The target was a DUF1844 domain-containing protein from Myxococcota, possibly a single domain of a longer chain. Its binding site combined partly nonpolar helical surfaces with a neighbouring proline-containing loop, and the binder was a nanobody.

Target: MSDRDRPETPPTSDPPRKASESSSAPDAEPDAEPDAVDTDNLALGPLDFSTFILSLGSSAMVNLGRMPAPGSTAPSVDLPAAKQIIDILGILEEKTRGNLDDSEEKLIKSLLYDLRVQYVDAQQR

Starting nanobody: QVQLQESGGGLVQAGGSLRLSCAASGSTFGILSRGWYRQAPGKQRELVAVILLRSTSYADSVKGRFTISRDNAKNTVYLQMDSLRPEDTAVYYCNAFVYDSGFRYYWGQGTQVTVSS

Folding the sequences together gives this model.
């Protein structure tokens, strides 16, 4: 018996442990990182264009039901919210055209394509 | 490609604590989330805890007892399990949801946790 629904259920965001050598125990839930310039909330490392658009992609996938919503272990679908995020990524792609390095350009184009496919799939469920 | 390795499982008495670790290696750029699932004998695998970019989520059965956290410098996610109960006995799997030429889930091989009464 295969349980495809269970193993494919996605995760949540990454914050926090401070980089100070884990001697002081794992911070017991510092998920809502308080420091404004502190990037230890970012699962993807320091914020740059690539990690920014990946964070938007993660948010779109939450709204497409492919990842759990924050505070829940159950996926839920909000297609209008997903479409809004995908449209934002489209605006970013257009407005940054000619100003991205090769890896950034490849990433946003492939992410948009894959999210649009996921959106169409979600409409048909 | 992401490779995940769990460690920290074992035998513990009810009421005790255990800390699981999941180290990620390989191409770890594009990891969108990390999580822990468990599967008890004869049951379906269930999500236990998950960490997103800025939030965490827990199954109701473990809230207040389990804490997911991460160490980005080590690409490692932890599950601190306190006040363990016999019903927490299961194989625990870590996973990652990744964008790397498509959306993919990656899984570790699992680590056994056994809580004796």
């Amino acid at each position: 018996m295969s349980d495809r629904d269970r193993p494919e259920t996605p995760p949540t965001s990454d914050p926090p442990r401070k980089a100070s050598e884990s001697s002081s125990a794992p911070d017991a839930e510092p998920d809502a990182e308080p420091d404004a310039v502190d990037t230890d909330n970012l699962a993807l490392g320091p914020l740059d264009f690539s990690t920014f658009i990946l964070s938007l992609g993660s948010s779109a996938m939450v709204n497409l039901g492919r990842m759990p919503a924050p505070g829940s272990t159950a996926p839920s679908v909000d297609l209008p919210a997903a479409k809004q995020i995908i449209d934002i990524l489209g605006i970013l792609e257009e407005k940054t055209r000619g100003n991205l390095d090769d890896s950034e350009e490849k990433l946003i184009k492939s992410l948009l394509y894959d999210l649009r496919v996921q959106y169409v799939d979600a409409q048909q469920r | 490609q992401v490779q995940l390795q769990e460690s920290g499982g074992g035998l513990v008495q009810a009421g005790g604590s255990l800390r699981l670790s999941c180290a990620a290696s390989g191409s770890t750029f594009g990891i969108l989330s990390r999580g822990w699932y468990r599967q008890a004998p004869g049951k379906q695998r269930e999500l236990v805890a998950v960490i997103l970019l800025r939030s965490t989520s827990y199954a109701d059965s473990v809230k207040g007892r389990f804490t997911i956290s991460r160490d980005n410098a080590k690409n490692t996610v932890y599950l601190q399990m306190d006040s363990l109960r016999p019903e927490d006995t299961a194989v625990y799997y870590c996973n990652a949801f990744v964008y790397d030429s498509g959306f993919r889930y990656y899984w570790g091989q699992g680590t056994q946790v056994t809580v004796s009464s």

All structures and binding effects here were computed rather than observed. Numbering runs sequentially along each chain, without an antibody scheme. Each variant was compared with the template, the best design up to that point.

## Variant 1

Y58N with Y99V appeared, in the prediction, to compromise binding severely. No reliable pose emerged. Binder Tyr58 had only grazed target Thr73, but Tyr99 in CDR3 had packed against target Leu54, Leu107 and Leu111 and hydrogen-bonded to Ser110, Leu111 and Asp114. Valine offered neither that reach nor a hydroxyl, making it the likelier cause.

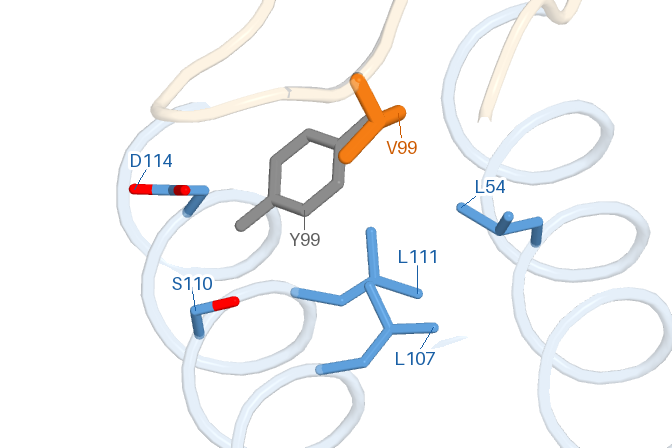
Y99V laid onto the template's pose near Leu54, Ser110 and Asp114, with the old side chain gray, the new orange and target residues blue. Only one of the repeated predictions is pictured each time, with dashes for its possible hydrogen bonds; only those that persist from model to model count as bonds in the text.

## Variant 2

I31G with L53I brought a predicted loss in affinity. In CDR1, Gly31 gave up faint contacts with target Ala43 and Leu44. In CDR2, Ile53 kept target Leu44 and Ser55 but exchanged Ala43 for Leu54. The pose shifted and binder Phe29 left Leu54, perhaps because glycine loosened CDR1.

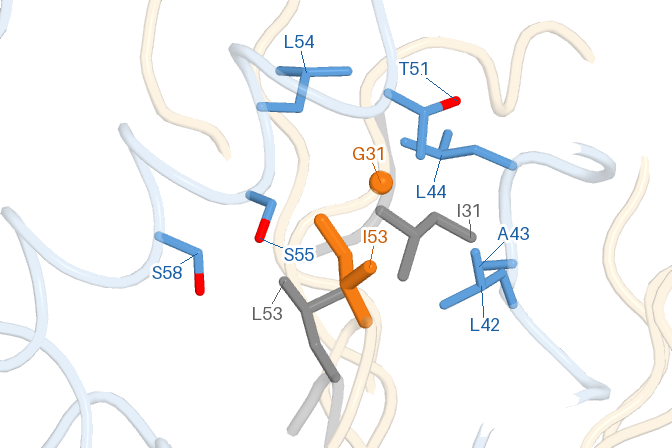
L53I and I31G beside target Ala43, Leu44, Leu54 and Ser55.

## Variant 3

S33A with V50G was computed to be affinity-reducing. Binder Ala33, like serine, only brushed target Met67. Gly50 lost the packing of valine against target Pro68, and binder Leu53 left Ala43 as the pose moved. The proline ring probably benefited from a nonpolar partner.

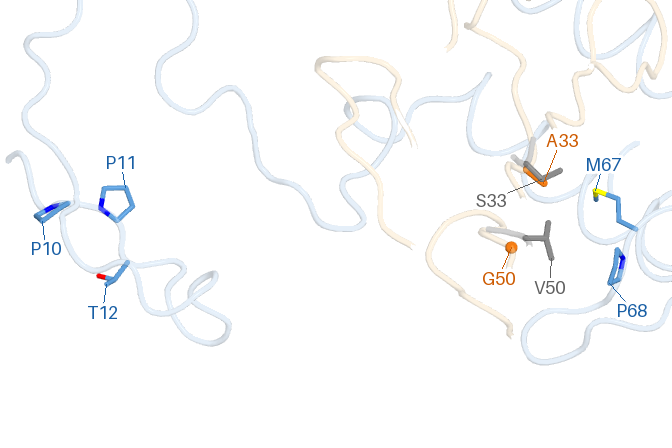
V50G and S33A near target Met67 and Pro68.

## Variant 4

According to the prediction, L32G with Y105F made the binder much worse at holding the target. The complex could not be placed with confidence. Binder Leu32 had bridged target Leu54, Ser58 and Met67, which glycine had no side chain to do. Binder Tyr105 had touched Glu8 and hydrogen-bonded to the Arg66 backbone, and phenylalanine lacked its hydroxyl.

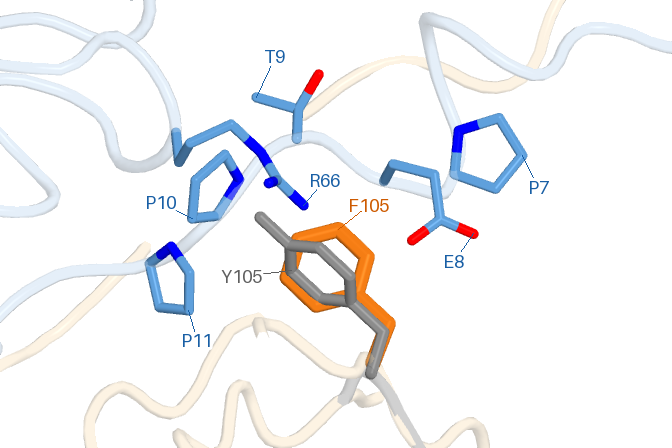
Y105F laid onto the template's pose near target Glu8 and Arg66.

## Variant 5

Incorporating L53F and Y99F was expected to reduce affinity. Binder Phe99 retained tyrosine's packing but none of its hydrogen bonds, suggesting that the ring alone was insufficient. However, Phe53 also traded target Ala43 and Leu44 for Leu42 and Ser58, and binder Phe103 lost Gln118 in the shifted pose.

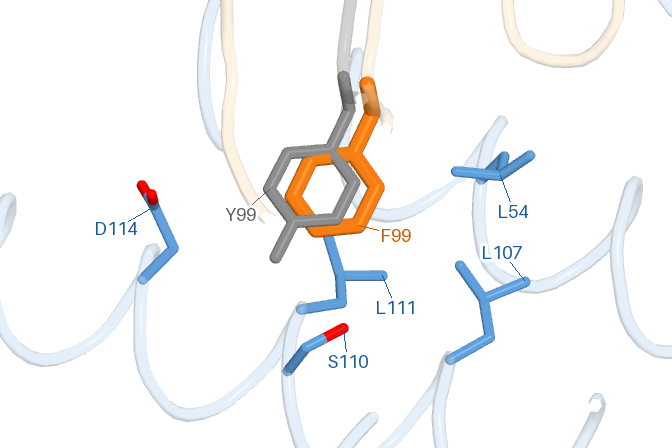
Y99F among target Leu54, Leu107, Ser110, Leu111 and Asp114.

## Variant 6

Modelled binding after L32V and S55T was much weaker. No dependable pose was found. Shorter valine may have failed to span target Leu54, Ser58 and Met67 as leucine had, while threonine added a methyl group where binder Ser55 had rested on target Pro70.

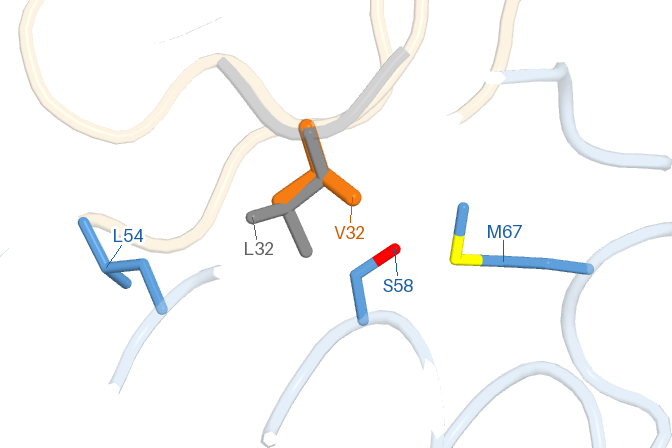
L32V laid onto the template's pose beside target Leu54, Ser58 and Met67.

## Variant 7

F29Y with I51L appeared to weaken computed binding. Binder Tyr29 gained a hydrogen bond to target Ser50 and packing on Leu107, but lost Leu54. Binder position 51 made no lasting contact with either side chain. Although the shifted pose also bonded binder Arg70 to the Ala43 backbone, the new polar contacts may not have repaid the lost packing.

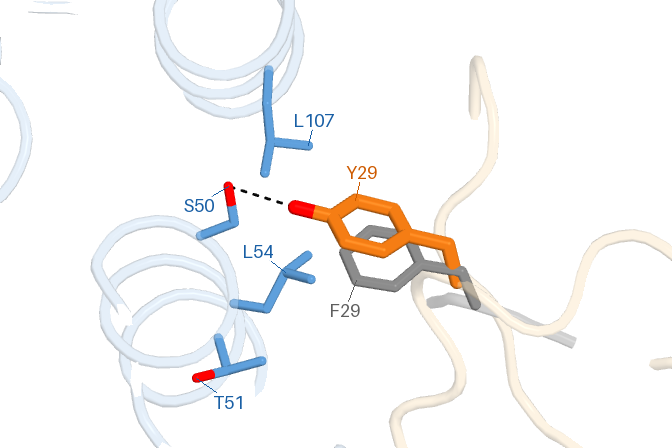
F29Y near target Ser50, Leu54 and Leu107.

## Variant 8

S33K with V50T gave a large predicted loss in affinity. The pose was too uncertain to read. Lysine introduced length and charge where binder Ser33 had skimmed target Met67, and threonine brought a hydroxyl where Val50 had met Pro68. Either could have suited these nonpolar neighbours poorly.

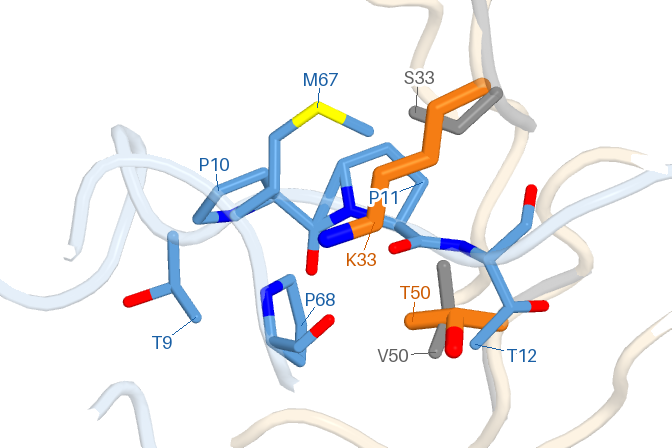
V50T and S33K laid onto the template's pose near target Met67 and Pro68.

## Variant 9

S57Y with Y99M was predicted to be strongly affinity-reducing. No trustworthy pose resulted. Binder Ser57 had hydrogen-bonded to the backbone of target Gly71 and Ser72, a close approach that tyrosine might have obstructed. Met99 could not supply the hydroxyl that tyrosine had offered target Ser110 and Asp114.

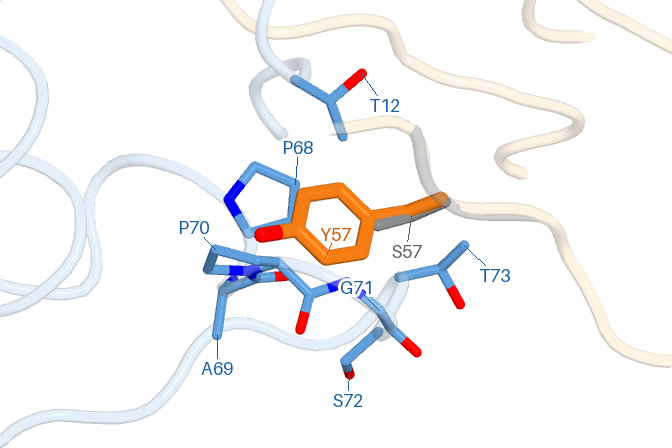
S57Y laid onto the template's pose beside the target loop from Pro68 to Thr73.

## Variant 10

By the prediction, L53I with R104N made the binder better at holding the target. The pose shifted, and binder Ile53 kept target Leu44 and Ser55 while losing Ala43. Position 104 in CDR3 had no stable contact before or after, so contacts did not explain the gain. L53I had also appeared in the weaker variant 2, hinting that its partner change mattered. This variant became the template.

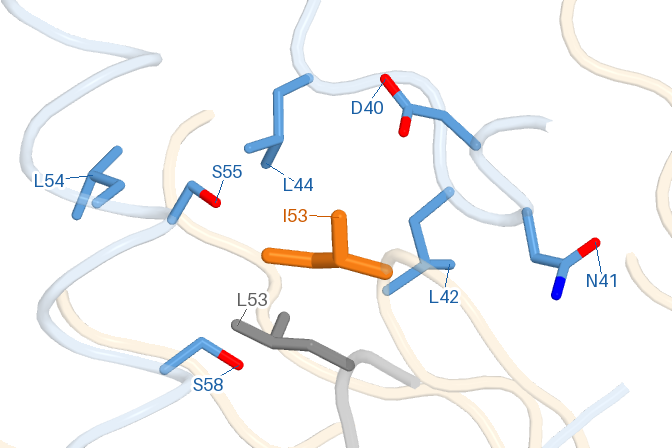
L53I near target Leu44, Leu54 and Ser55.

## Variant 11

Incorporating L32F and L52F was expected to reduce affinity sharply. Binder Phe32 added target Gly57 and Met61 to leucine's contacts, and Phe52 spread from Pro68 to Met67, Ala69 and Pro70. Yet binder Val50 lost Pro68, Arg70 lost Leu42 and Tyr99 lost Leu54. The larger rings seemed to displace established packing.

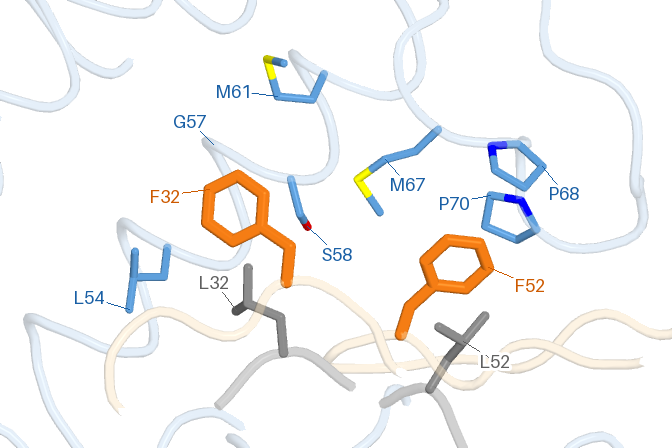
L52F and L32F near target Leu54, Met61, Met67, Pro68 and Pro70.

## Variant 12

Modelled binding after I53L and Y105D was stronger. The restored binder Leu53 touched only target Ser55, losing Leu44, and Asp105 gave up tyrosine's bond to the Arg66 backbone as the pose shifted. These losses did not account for the improvement. Both changes were carried into the new template, alongside R104N.

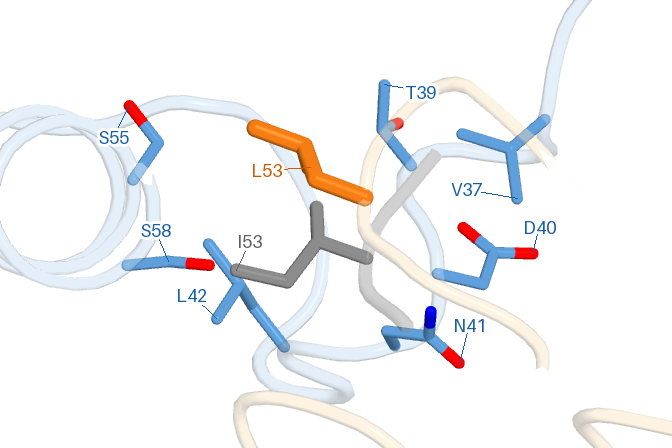
I53L near target Leu42, Ser55 and Ser58.

## Variant 13

L32G with L53P appeared to damage predicted binding badly. Binder Gly32 lost target Leu54 and scarcely reached Ser58 and Met67, while Pro53 lost Ser55. Binder Ile51 and Arg70 both left target Asn41 in the altered pose. Besides removing packing, glycine and proline may have disturbed their loops' shapes.

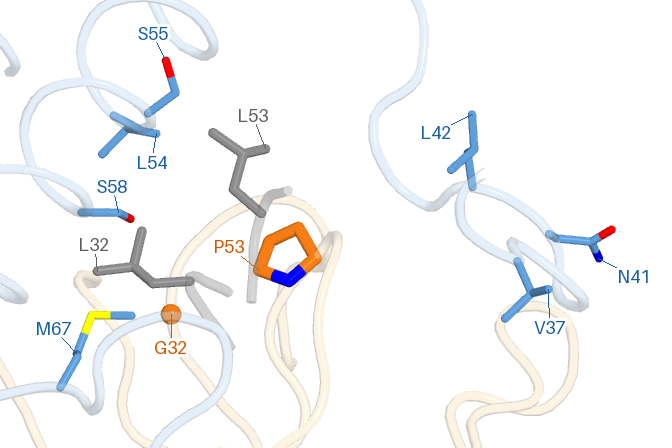
L53P and L32G near target Leu54, Ser55, Ser58 and Met67.

## Variant 14

S33I with L52Y produced a large computed loss in affinity. Binder Ile33 packed on target Met67 and Pro68, where serine had hardly touched. Tyr52 kept Pro70, added Met67 and bonded to the Pro68 and Ala69 backbone. Meanwhile, binder Ser57 lost its Ala69 bond and Ser72 packing, and Ile51 left Asn41. Added bulk again seemed to unseat existing contacts.

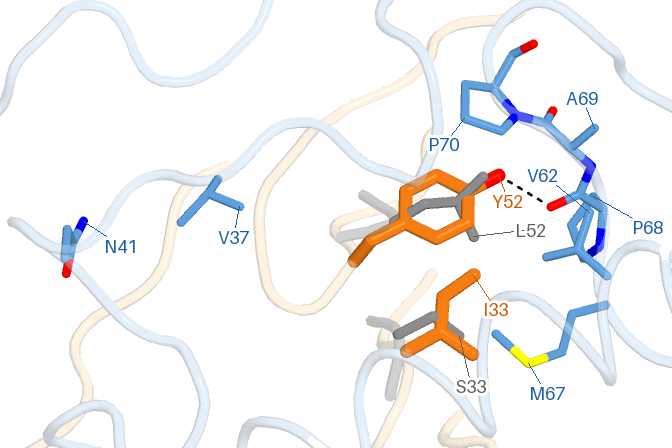
L52Y and S33I beside target Met67, Pro68, Ala69 and Pro70.

## Variant 15

L32E with S33G was modelled as strongly affinity-reducing. Binder Glu32 kept target Leu54 and hydrogen-bonded to Ser58, but lost Met67, as did Gly33. The shifted pose brought binder Leu52 to Met67 and Leu53 to Ser59, yet cost Ile51 its Asn41 contact and Ser57 its Ala69 bond and Ser72 packing. A carboxylate was probably ill suited to this largely nonpolar patch.

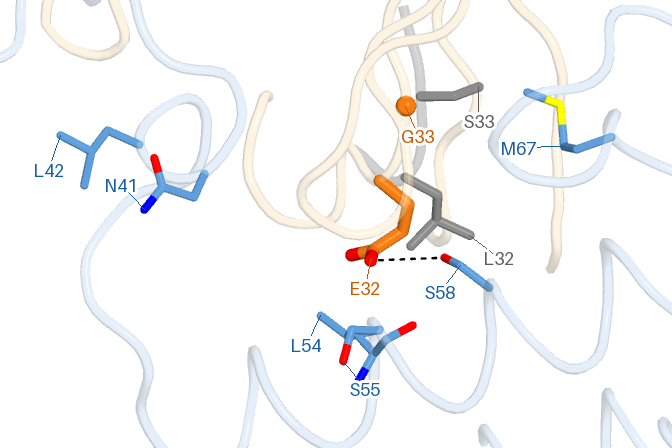
L32E and S33G near target Leu54, Ser58 and Met67.

## The resulting design

Variant 12 was the best overall: QVQLQESGGGLVQAGGSLRLSCAASGSTFGILSRGWYRQAPGKQRELVAVILLRSTSYADSVKGRFTISRDNAKNTVYLQMDSLRPEDTAVYYCNAFVYDSGFNDYWGQGTQVTVSS

It had a confidently modelled interface and far better predicted binding than the start, from which it differed only by R104N and Y105D. Neither new residue held a steady target contact. The lower net charge or a reshaped CDR3 might have helped, but the cause remained unresolved.

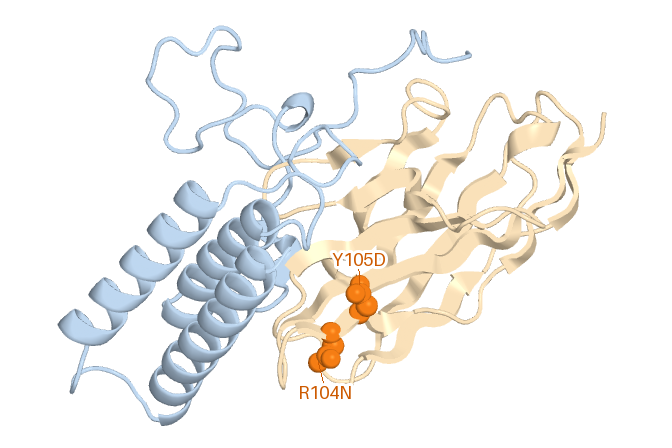
The final complex, with the target pale blue, the binder pale orange and side chains differing from the start as orange spheres.

## What the target wanted

On the helices, the predictions favored a medium-sized nonpolar side chain at binder position 32, where leucine bridged target Leu54, Ser58 and Met67, and tyrosine at 99, combining packing with hydrogen bonds to Ser110 and Asp114. Binder Phe29, Phe97 and Phe103 supplied further aromatic packing, including against target Leu54 and Met61.

Along the target loop, they favored binder Val50 and Leu52 against Pro68 and Pro70, a small hydrogen-bonding Ser57, and a compact Ser33. Leucine or isoleucine served at 53, and the Asn104 and Asp105 pair was preferred beside the interface.

Because changes came in pairs, individual blame was uncertain. The predictions nevertheless argued against shrinking, enlarging or charging Leu32, replacing Tyr99, and adding bulk at 33, 52 or 57, even where bulk created new contacts.